Substitutions in a nanobody against a bacterial DUF2200 protein

The target is a bacterial DUF2200 domain-containing protein, possibly one domain of it: MNARLFAMRFADLYPAYVNKAEGKGRTRDEVDTIIAYATGVSSEDLHALVEDPESSTTVGEFFDQATLPANAHLITGSVCGVKVQEVDDPTMKKIRILDELIDELAKGKAMEKILR

The starting nanobody, numbered sequentially along its chain, is: QVQLQESGGGLVQAGGSLRLSCTASGRSLRYYRVGWFRQAPGKEREFVATVSYLEDSTDYADSVKGRFTISRDNAKNTVYLQMNSLKPEDTAVYYCAAILLSYSTKAEDFDYWGQGTQVTVSS

Predicted complex (target, then binder):
Amino acid sequence: MNARLFAMRFADLYPAYVNKAEGKGRTRDEVDTIIAYATGVSSEDLHALVEDPESSTTVGEFFDQATLPANAHLITGSVCGVKVQEVDDPTMKKIRILDELIDELAKGKAMEKILR
Amino acid sequence: QVQLQESGGGLVQAGGSLRLSCTASGRSLRYYRVGWFRQAPGKEREFVATVSYLEDSTDYADSVKGRFTISRDNAKNTVYLQMNSLKPEDTAVYYCAAILLSYSTKAEDFDYWGQGTQVTVSS
């Protein structure tokens, strides 16, 4: 059970994604685009959430309501190199999908190949 | 950024046990996948075990399954490798490595590395 992770503020997790990408010469704008793609949350709503010091939206809440892209749904098994059968929890599966896409960004993959 | 320090290596007889520790400074390991790799003389560095930041995701090389256990204590910013039933073939320098928000087990994907600790298993 990943109760600790799910209870964290999403605004506290978000900088880890940005730091990973920027450490490899990629940009926050690319990270935000990937998050919007992977979760269905607009960049405007994302910024409002992560820049508000009073935001209480948790990681669990953010990903519970996330909508995976249509192409993730159509591919059986793994969409982003994440083996879905290793994660039974639907919310955790969404987190792993985002983690994989950001890892691809950090490894230098072109945005058009990341955003399947 | 993240600095890793291994400890707990040494000389042990075959069949014995050791517990390695990897303590991080600079940043919390909370969002890092942490792995143990090892390199014997004249051989390439090989994967041993990893634990993800998601706590329920561990992976082990076939050669150590059932004998080694990886665990983490985020409050102490430390990852452990409990090594039981040691064999002479386990003799190597053991390295702790970390990568932010990843599921990789490939050494080339890990960004931060410790200095290594020697484990010697005598027959």
């Amino acid at each position: 059970m990943n109760a600790r992770l799910f209870a964290m503020r999403f605004a506290d997790l978000y900088p880890a994604y940005v730091n990973k990408a920027e450490g490899k010469g990629r940009t926050r704008d690319e990270v935000d685009t990937i998050i919007a793609y992977a979760t269905g949350v607009s960049s405007e709503d994302l910024h409002a959430l992560v820049e508000d010091p009073e935001s209480s939206t948790t990681v669990g809440e953010f990903f519970d309501q996330a909508t995976l892209p249509a192409n993730a749904h159509l591919i059986t098994g793994s969409v982003c190199g994440v083996k879905v059968q290793e994660v039974d929890d639907p919310t955790m599966k969404k987190i792993r999908i985002l983690d994989e896409l950001i890892d691809e960004l950090a490894k230098g993959k072109a945005m058009e190949k990341i955003l399947r | 950024q993240v600095q890793l320090q291994e400890s707990g290596g040494g000389l042990v007889q075959a069949g014995g046990s050791l517990r390695l520790s990897c303590t991080a400074s600079g940043r919390s390991l909370r969002y890092y996948r942490v792995g143990w790799f090892r390199q014997a003389p004249g051989k390439e560095r090989e994967f041993v075990a990893t634990v993800s930041y998601l706590e329920d995701s561990t992976d082990y090389a076939d050669s150590v399954k059932g004998r080694f256990t990886i665990s983490r204590d985020n409050a102490k910013n430390t990852v452990y490798l409990q090594m039981n039933s040691l064999k002479p073939e386990d003799t190597a320098v053991y390295y702790c490595a970390a990568i932010l928000l990843s599921y990789s087990t490939k050494a080339e994907d890990f960004d931060y590395w410790g200095q290594g600790t020697q484990v010697t298993v005598s027959s």

All structures and binding effects here are model predictions, so experiments might show something different.

The first step is Tyr103Glu in the nanobody's CDR3, where the tyrosine hydrogen bonds to target Arg96 and lies against Arg96 and Asp99. The substitution is computed to be unfavorable, and the model cannot place the variant reliably. With the surrounding residues as they are, a glutamate may not make up for the lost ring.

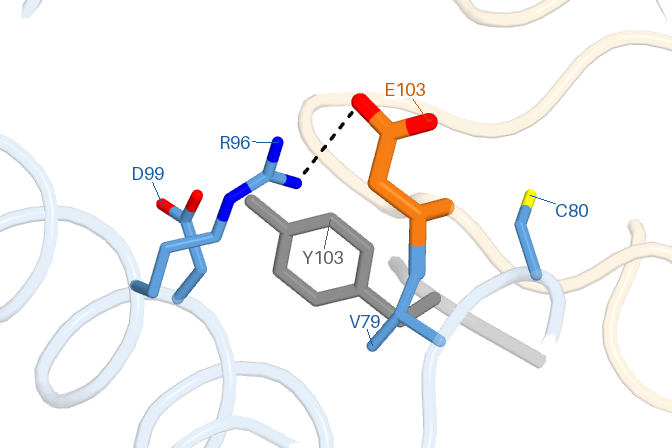
Tyr103Glu is shown with the old side chain in gray, the new one in orange, and target Val79, Cys80, Arg96 and Asp99 in blue. Only one of the repeated predictions is pictured each time, with dashes for its possible hydrogen bonds; the discussion ignores those that don't recur across predictions.

Next comes Leu100Ser, also in CDR3. The leucine rests on target Ala16 and Lys20, and its backbone hydrogen bonds to Lys20. By the model, this variant is less likely to bind. No dependable pose emerges, probably because a small polar serine cannot cover that helix surface as leucine does.

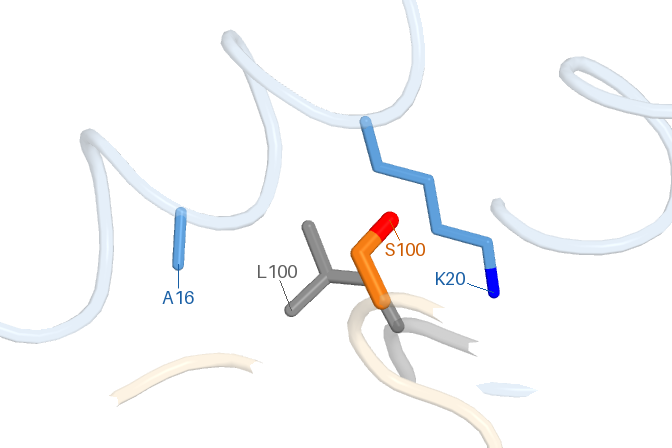
Leu100Ser is shown beside target Ala16 and Lys20.

Tyr103Phe removes just the hydroxyl from the tyrosine that contacts target Arg96 and Asp99. The modelled interface is about as good as before, and the starting design stays in place. Phenylalanine loses the hydrogen bond but touches Cys80, Arg96 and Asp99, which suggests the ring matters more than the hydroxyl in this setting.

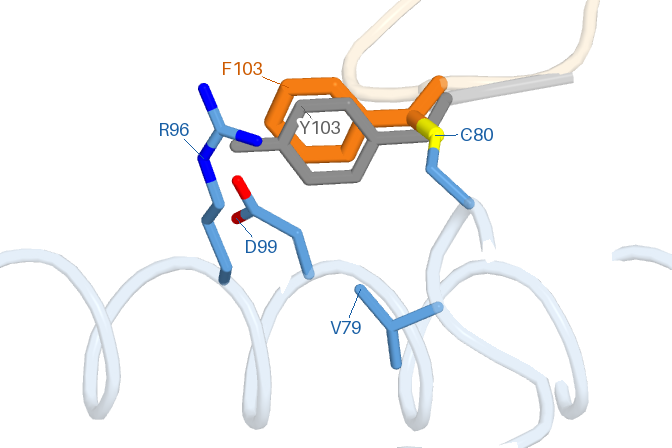
Tyr103Phe is shown with target Val79, Cys80, Arg96 and Asp99.

In CDR2, Asp56Thr replaces an aspartate that only grazes target Asn2. The modelled interface deteriorates, and no trustworthy pose is found. So faint a contact does not explain this result.

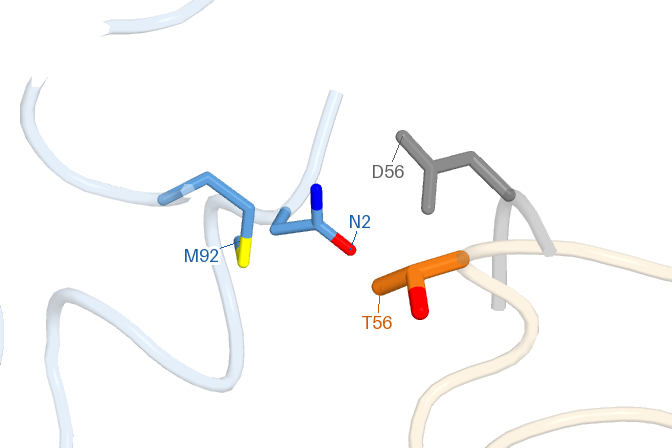
Asp56Thr, laid onto the earlier design's pose, is shown near target Asn2 and Met92.

Arg33Ala shortens a CDR1 residue that has no consistent contact with the target. This is computed to be favorable, and the variant becomes the best design so far. Ala33 makes no steady contact either, but other nanobody residues shift. Ser57 gains a hydrogen bond to target Arg96, and Ser102 gains one to Lys20. Leu101 trades its backbone hydrogen bond to Lys20 for close contact with that residue, while Tyr103 no longer lies on Arg96. The effect seems indirect: removing a long, positive side chain may let the loops settle better against a surface rich in lysine and arginine.

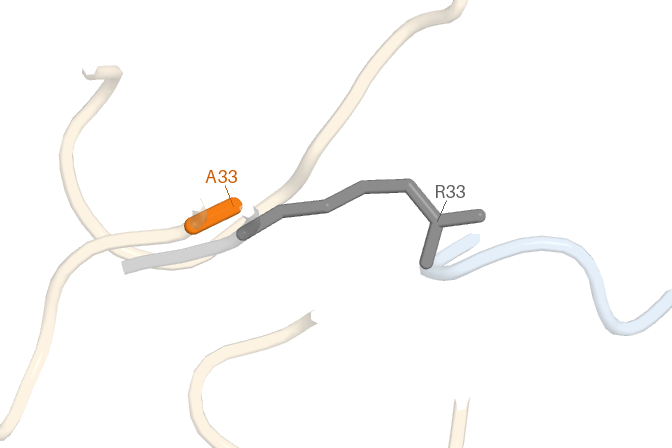
Arg33Ala is shown with no target residue close enough to be drawn.

With Ala33 carried forward, Asp111Glu lengthens the CDR3 side chain that forms a salt bridge with target Lys24. The variant is less likely to bind, by the model. Glutamate keeps the salt bridge, but the nanobody's Leu100 loses contact with target Ala16. The extra methylene may nudge the loop out of position, so the correct charge alone appears insufficient.

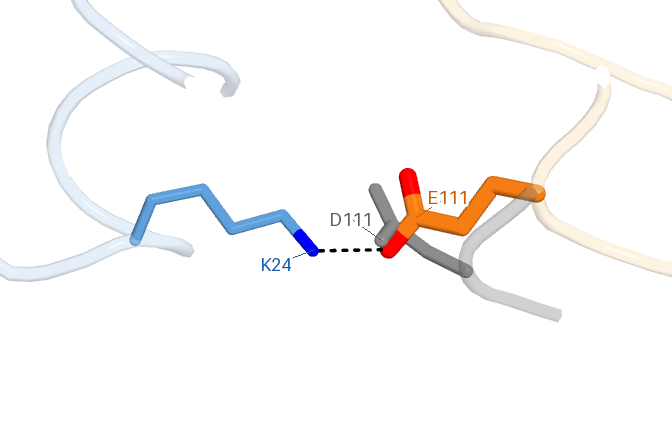
Asp111Glu is shown with target Lys24.

Leu100Ala trims a leucine that now touches target Ala16, Asn19 and Lys20, with a backbone hydrogen bond to Lys20. The substitution is computed to be unfavorable. Alanine retains both interactions with Lys20 but reaches neither Ala16 nor Asn19. Elsewhere, the nanobody's Ser57 loses its bond to target Arg96, and Tyr103 comes away from target Val79. As with serine, the side chain is probably too small.

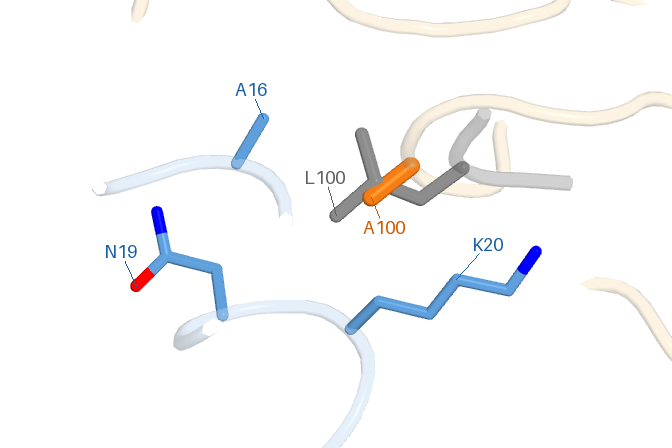
Leu100Ala is shown with target Ala16, Asn19 and Lys20.

Asp111Gly removes the side chain that pairs with target Lys24. Here the modelled interface deteriorates sharply, leaving no convincing pose. Glycine gives up the salt bridge and adds backbone flexibility, and either could unsettle CDR3. Together with the glutamate result, this suggests that both charge and length matter.

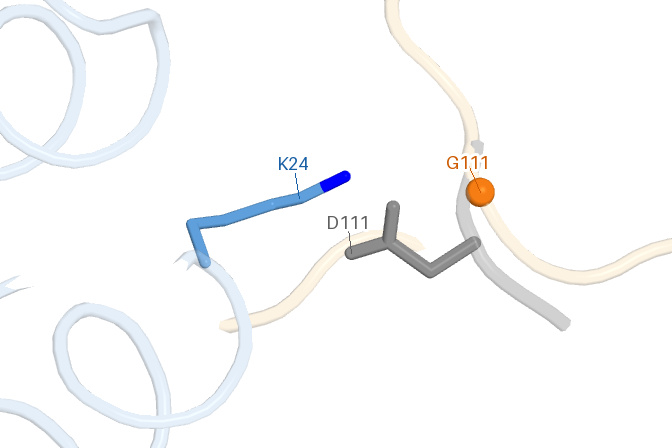
Asp111Gly is shown with target Lys24.

The following step, Ser102Leu, changes a CDR3 serine that hydrogen bonds to target Lys20 and Asp103 and sits close against Asp103. By the model, the variant is far less likely to bind, and its placement is uncertain. Leucine cannot make those side-chain hydrogen bonds, and it likely forces nonpolar bulk into a tight space between charged groups.

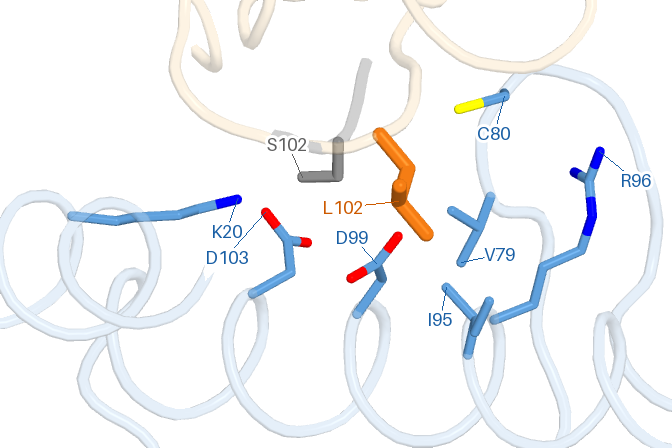
Ser102Leu, laid onto the earlier design's pose, is shown among target residues including Lys20, Asp99 and Asp103.

Leu100Pro returns to the leucine lying across target Ala16, Asn19 and Lys20. The modelled interface deteriorates. Like alanine, proline keeps the backbone hydrogen bond and the contact with Lys20 while missing Ala16 and Asn19. Serine, alanine and proline all lack leucine's reach, which is the simplest explanation for their shared outcome.

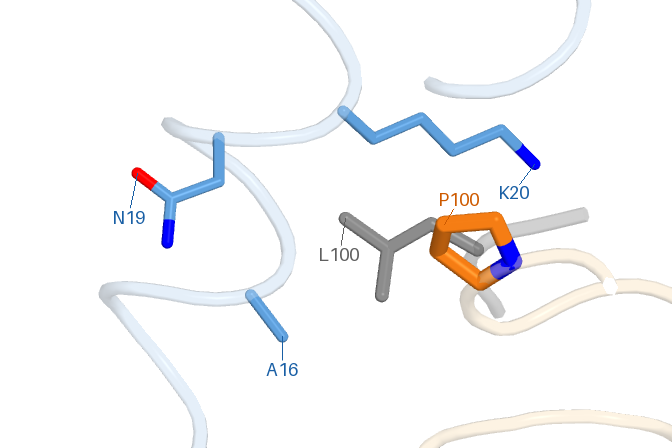
Leu100Pro is shown with target Ala16, Asn19 and Lys20.

One residue along, Leu101Met replaces a leucine nestled against target Ala16, Tyr17 and Lys20. This is computed to be unfavorable. Methionine still touches Ala16 and Tyr17 but not Lys20, and the neighboring Leu100 slips off Ala16. Both side chains are hydrophobic, so the difference probably lies in shape, with branched leucine fitting better than the longer, more flexible methionine.

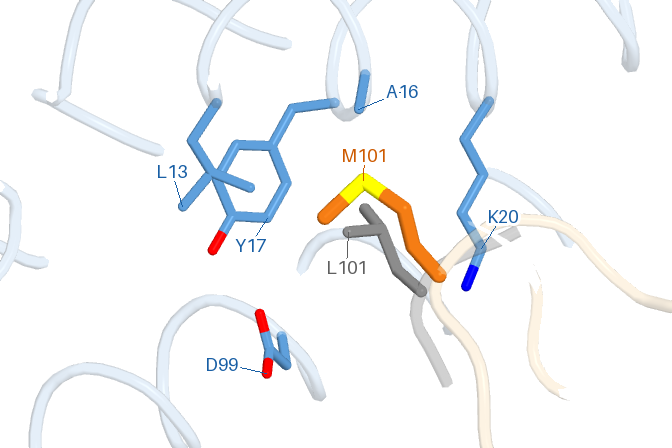
Leu101Met is shown with target Leu13, Ala16, Tyr17, Lys20 and Asp99.

Ser52Asp puts a negative charge in CDR2, where the serine touches target Cys80. The variant is about equally likely to bind, by the model, and is not carried forward. Aspartate keeps the Cys80 contact and adds a salt bridge to Arg96. The nanobody's Leu101 regains its backbone hydrogen bond to target Lys20, while Ser102 loses its bond to that lysine. These changes may cancel, and the cost of stripping water from a carboxylate could offset the new salt bridge.

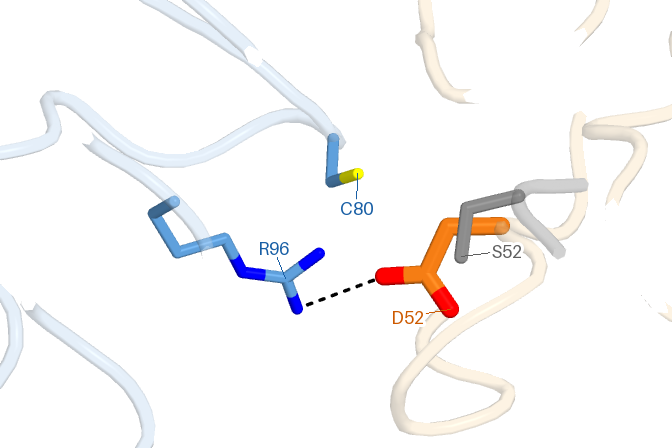
Ser52Asp is shown with target Cys80 and Arg96.

Leu101Tyr brings an aromatic ring to the position contacting target Ala16, Tyr17 and Lys20. The substitution is computed to be strongly unfavorable, and the model settles on no reliable arrangement. A rigid ring with a polar tip is probably too large for the space that leucine fills.

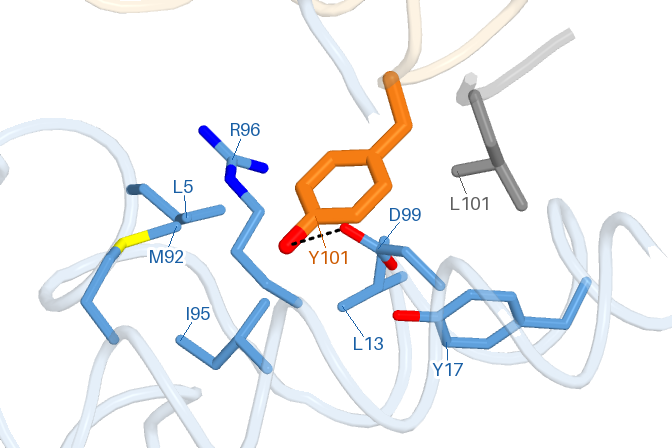
Leu101Tyr is shown among target residues including Leu13, Tyr17, Ile95 and Asp99.

Leu101Glu puts a charge at that same spot against target Ala16, Tyr17 and Lys20. The modelled interface deteriorates severely, again without a credible pose. Although Lys20 is nearby, the carboxylate would likely be buried in largely nonpolar surroundings, not far from target Asp99. The position seems to need both leucine's shape and its hydrophobicity.

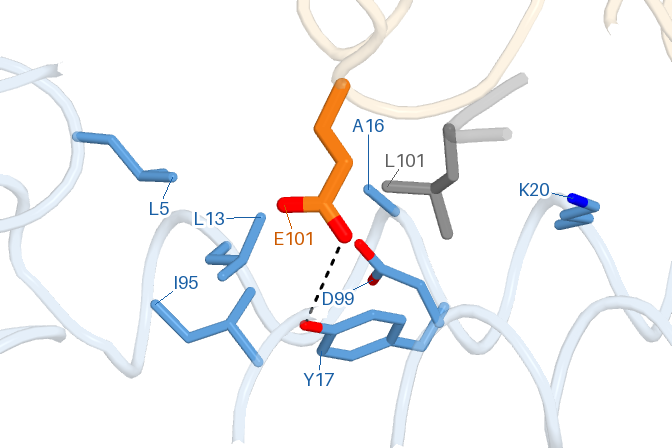
Leu101Glu is shown among target residues including Leu13, Ala16, Tyr17, Lys20 and Asp99.

Back in CDR1, Tyr31Ser changes a tyrosine that covers target Met8, Leu13 and Ala16. This variant is much less likely to bind, by the model, and cannot be positioned with confidence. Those target residues form a hydrophobic patch, which a small polar side chain would presumably leave uncovered.

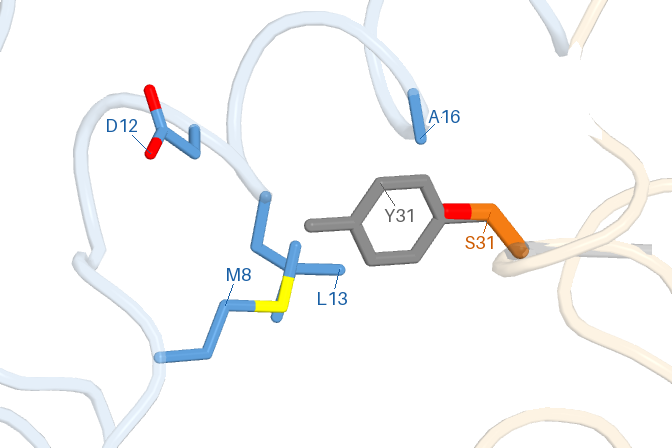
Tyr31Ser is shown with target Met8, Asp12, Leu13 and Ala16.

Tyr103Glu is then tried on the design carrying Ala33. In this background the tyrosine lies along the target loop of Val79, Cys80 and Gly81, hydrogen bonding to the backbone of Cys80 and Gly81. The modelled interface improves, making this the best design so far. Glu103 forms a salt bridge with target Arg96 and a backbone-to-backbone hydrogen bond with Cys80, although the nanobody's Ser57 and Ser102 lose their bonds to Arg96 and Lys20, respectively.

The only difference from the first step is Arg33Ala, so the computed effect of this glutamate depends on position 33. Perhaps Arg33 competes for the carboxylate or holds CDR3 where it cannot pair well with the target. A substitution can be worth retesting once its surroundings change.

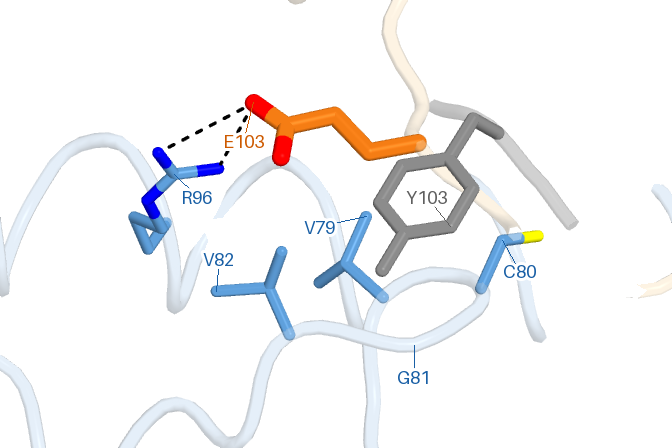
Tyr103Glu is shown with target Val79, Cys80, Gly81, Val82 and Arg96.

With Ala33 and Glu103 in place, Tyr31Leu revisits the tyrosine on target Met8, Leu13 and Ala16. It is computed to be favorable and is kept. Leucine touches Met8 and Leu13 but no longer Ala16, so the gain does not come from wider contact. Set beside the serine result, this suggests the patch needs nonpolar bulk, and that a compact aliphatic side chain fits it better than a ring.

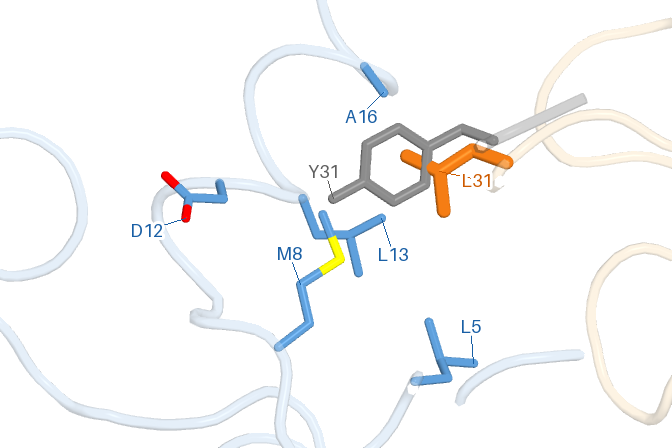
Tyr31Leu is shown with target Leu5, Met8, Asp12, Leu13 and Ala16.

The best design overall combines Tyr31Leu, Arg33Ala and Tyr103Glu. By the model it is far more likely to bind than the starting nanobody, though confidence in its interface is only moderate. Its sequence is: QVQLQESGGGLVQAGGSLRLSCTASGRSLRLYAVGWFRQAPGKEREFVATVSYLEDSTDYADSVKGRFTISRDNAKNTVYLQMNSLKPEDTAVYYCAAILLSESTKAEDFDYWGQGTQVTVSS

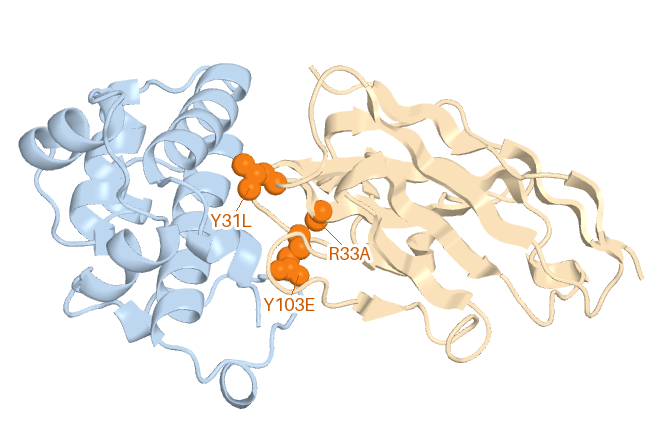
The final complex is shown with the target in pale blue, the nanobody in pale orange, and the side chains that differ from the start as orange spheres.

For this target, the predictions favor a hydrophobic core of contacts with well-placed polar groups around it. Leucine is preferred at nanobody position 31 against target Met8 and Leu13, at 100 against Ala16 and Lys20, and at 101 against Ala16 and Tyr17. Position 102 appears to need a small hydrogen-bonding residue facing target Asp103. Acidic residues meet the target's positive charges: Asp111 pairs with Lys24, Asp109 with Lys107, and Glu103 with Arg96, the last being favored with alanine at position 33 but not arginine.

The nanobody's Arg30 also bonds to the backbone of target Arg4, Tyr53 bonds to Asp99, and Leu54 contacts Asn2, Met92 and Arg96. These positions, like Asp109, are never varied, so their preferences remain unknown. The predictions argue against small polar residues at 31, shorter side chains at 100, longer, aromatic or charged ones at 101, hydrophobic bulk at 102, threonine in place of Asp56, and either lengthening or removing the side chain of Asp111.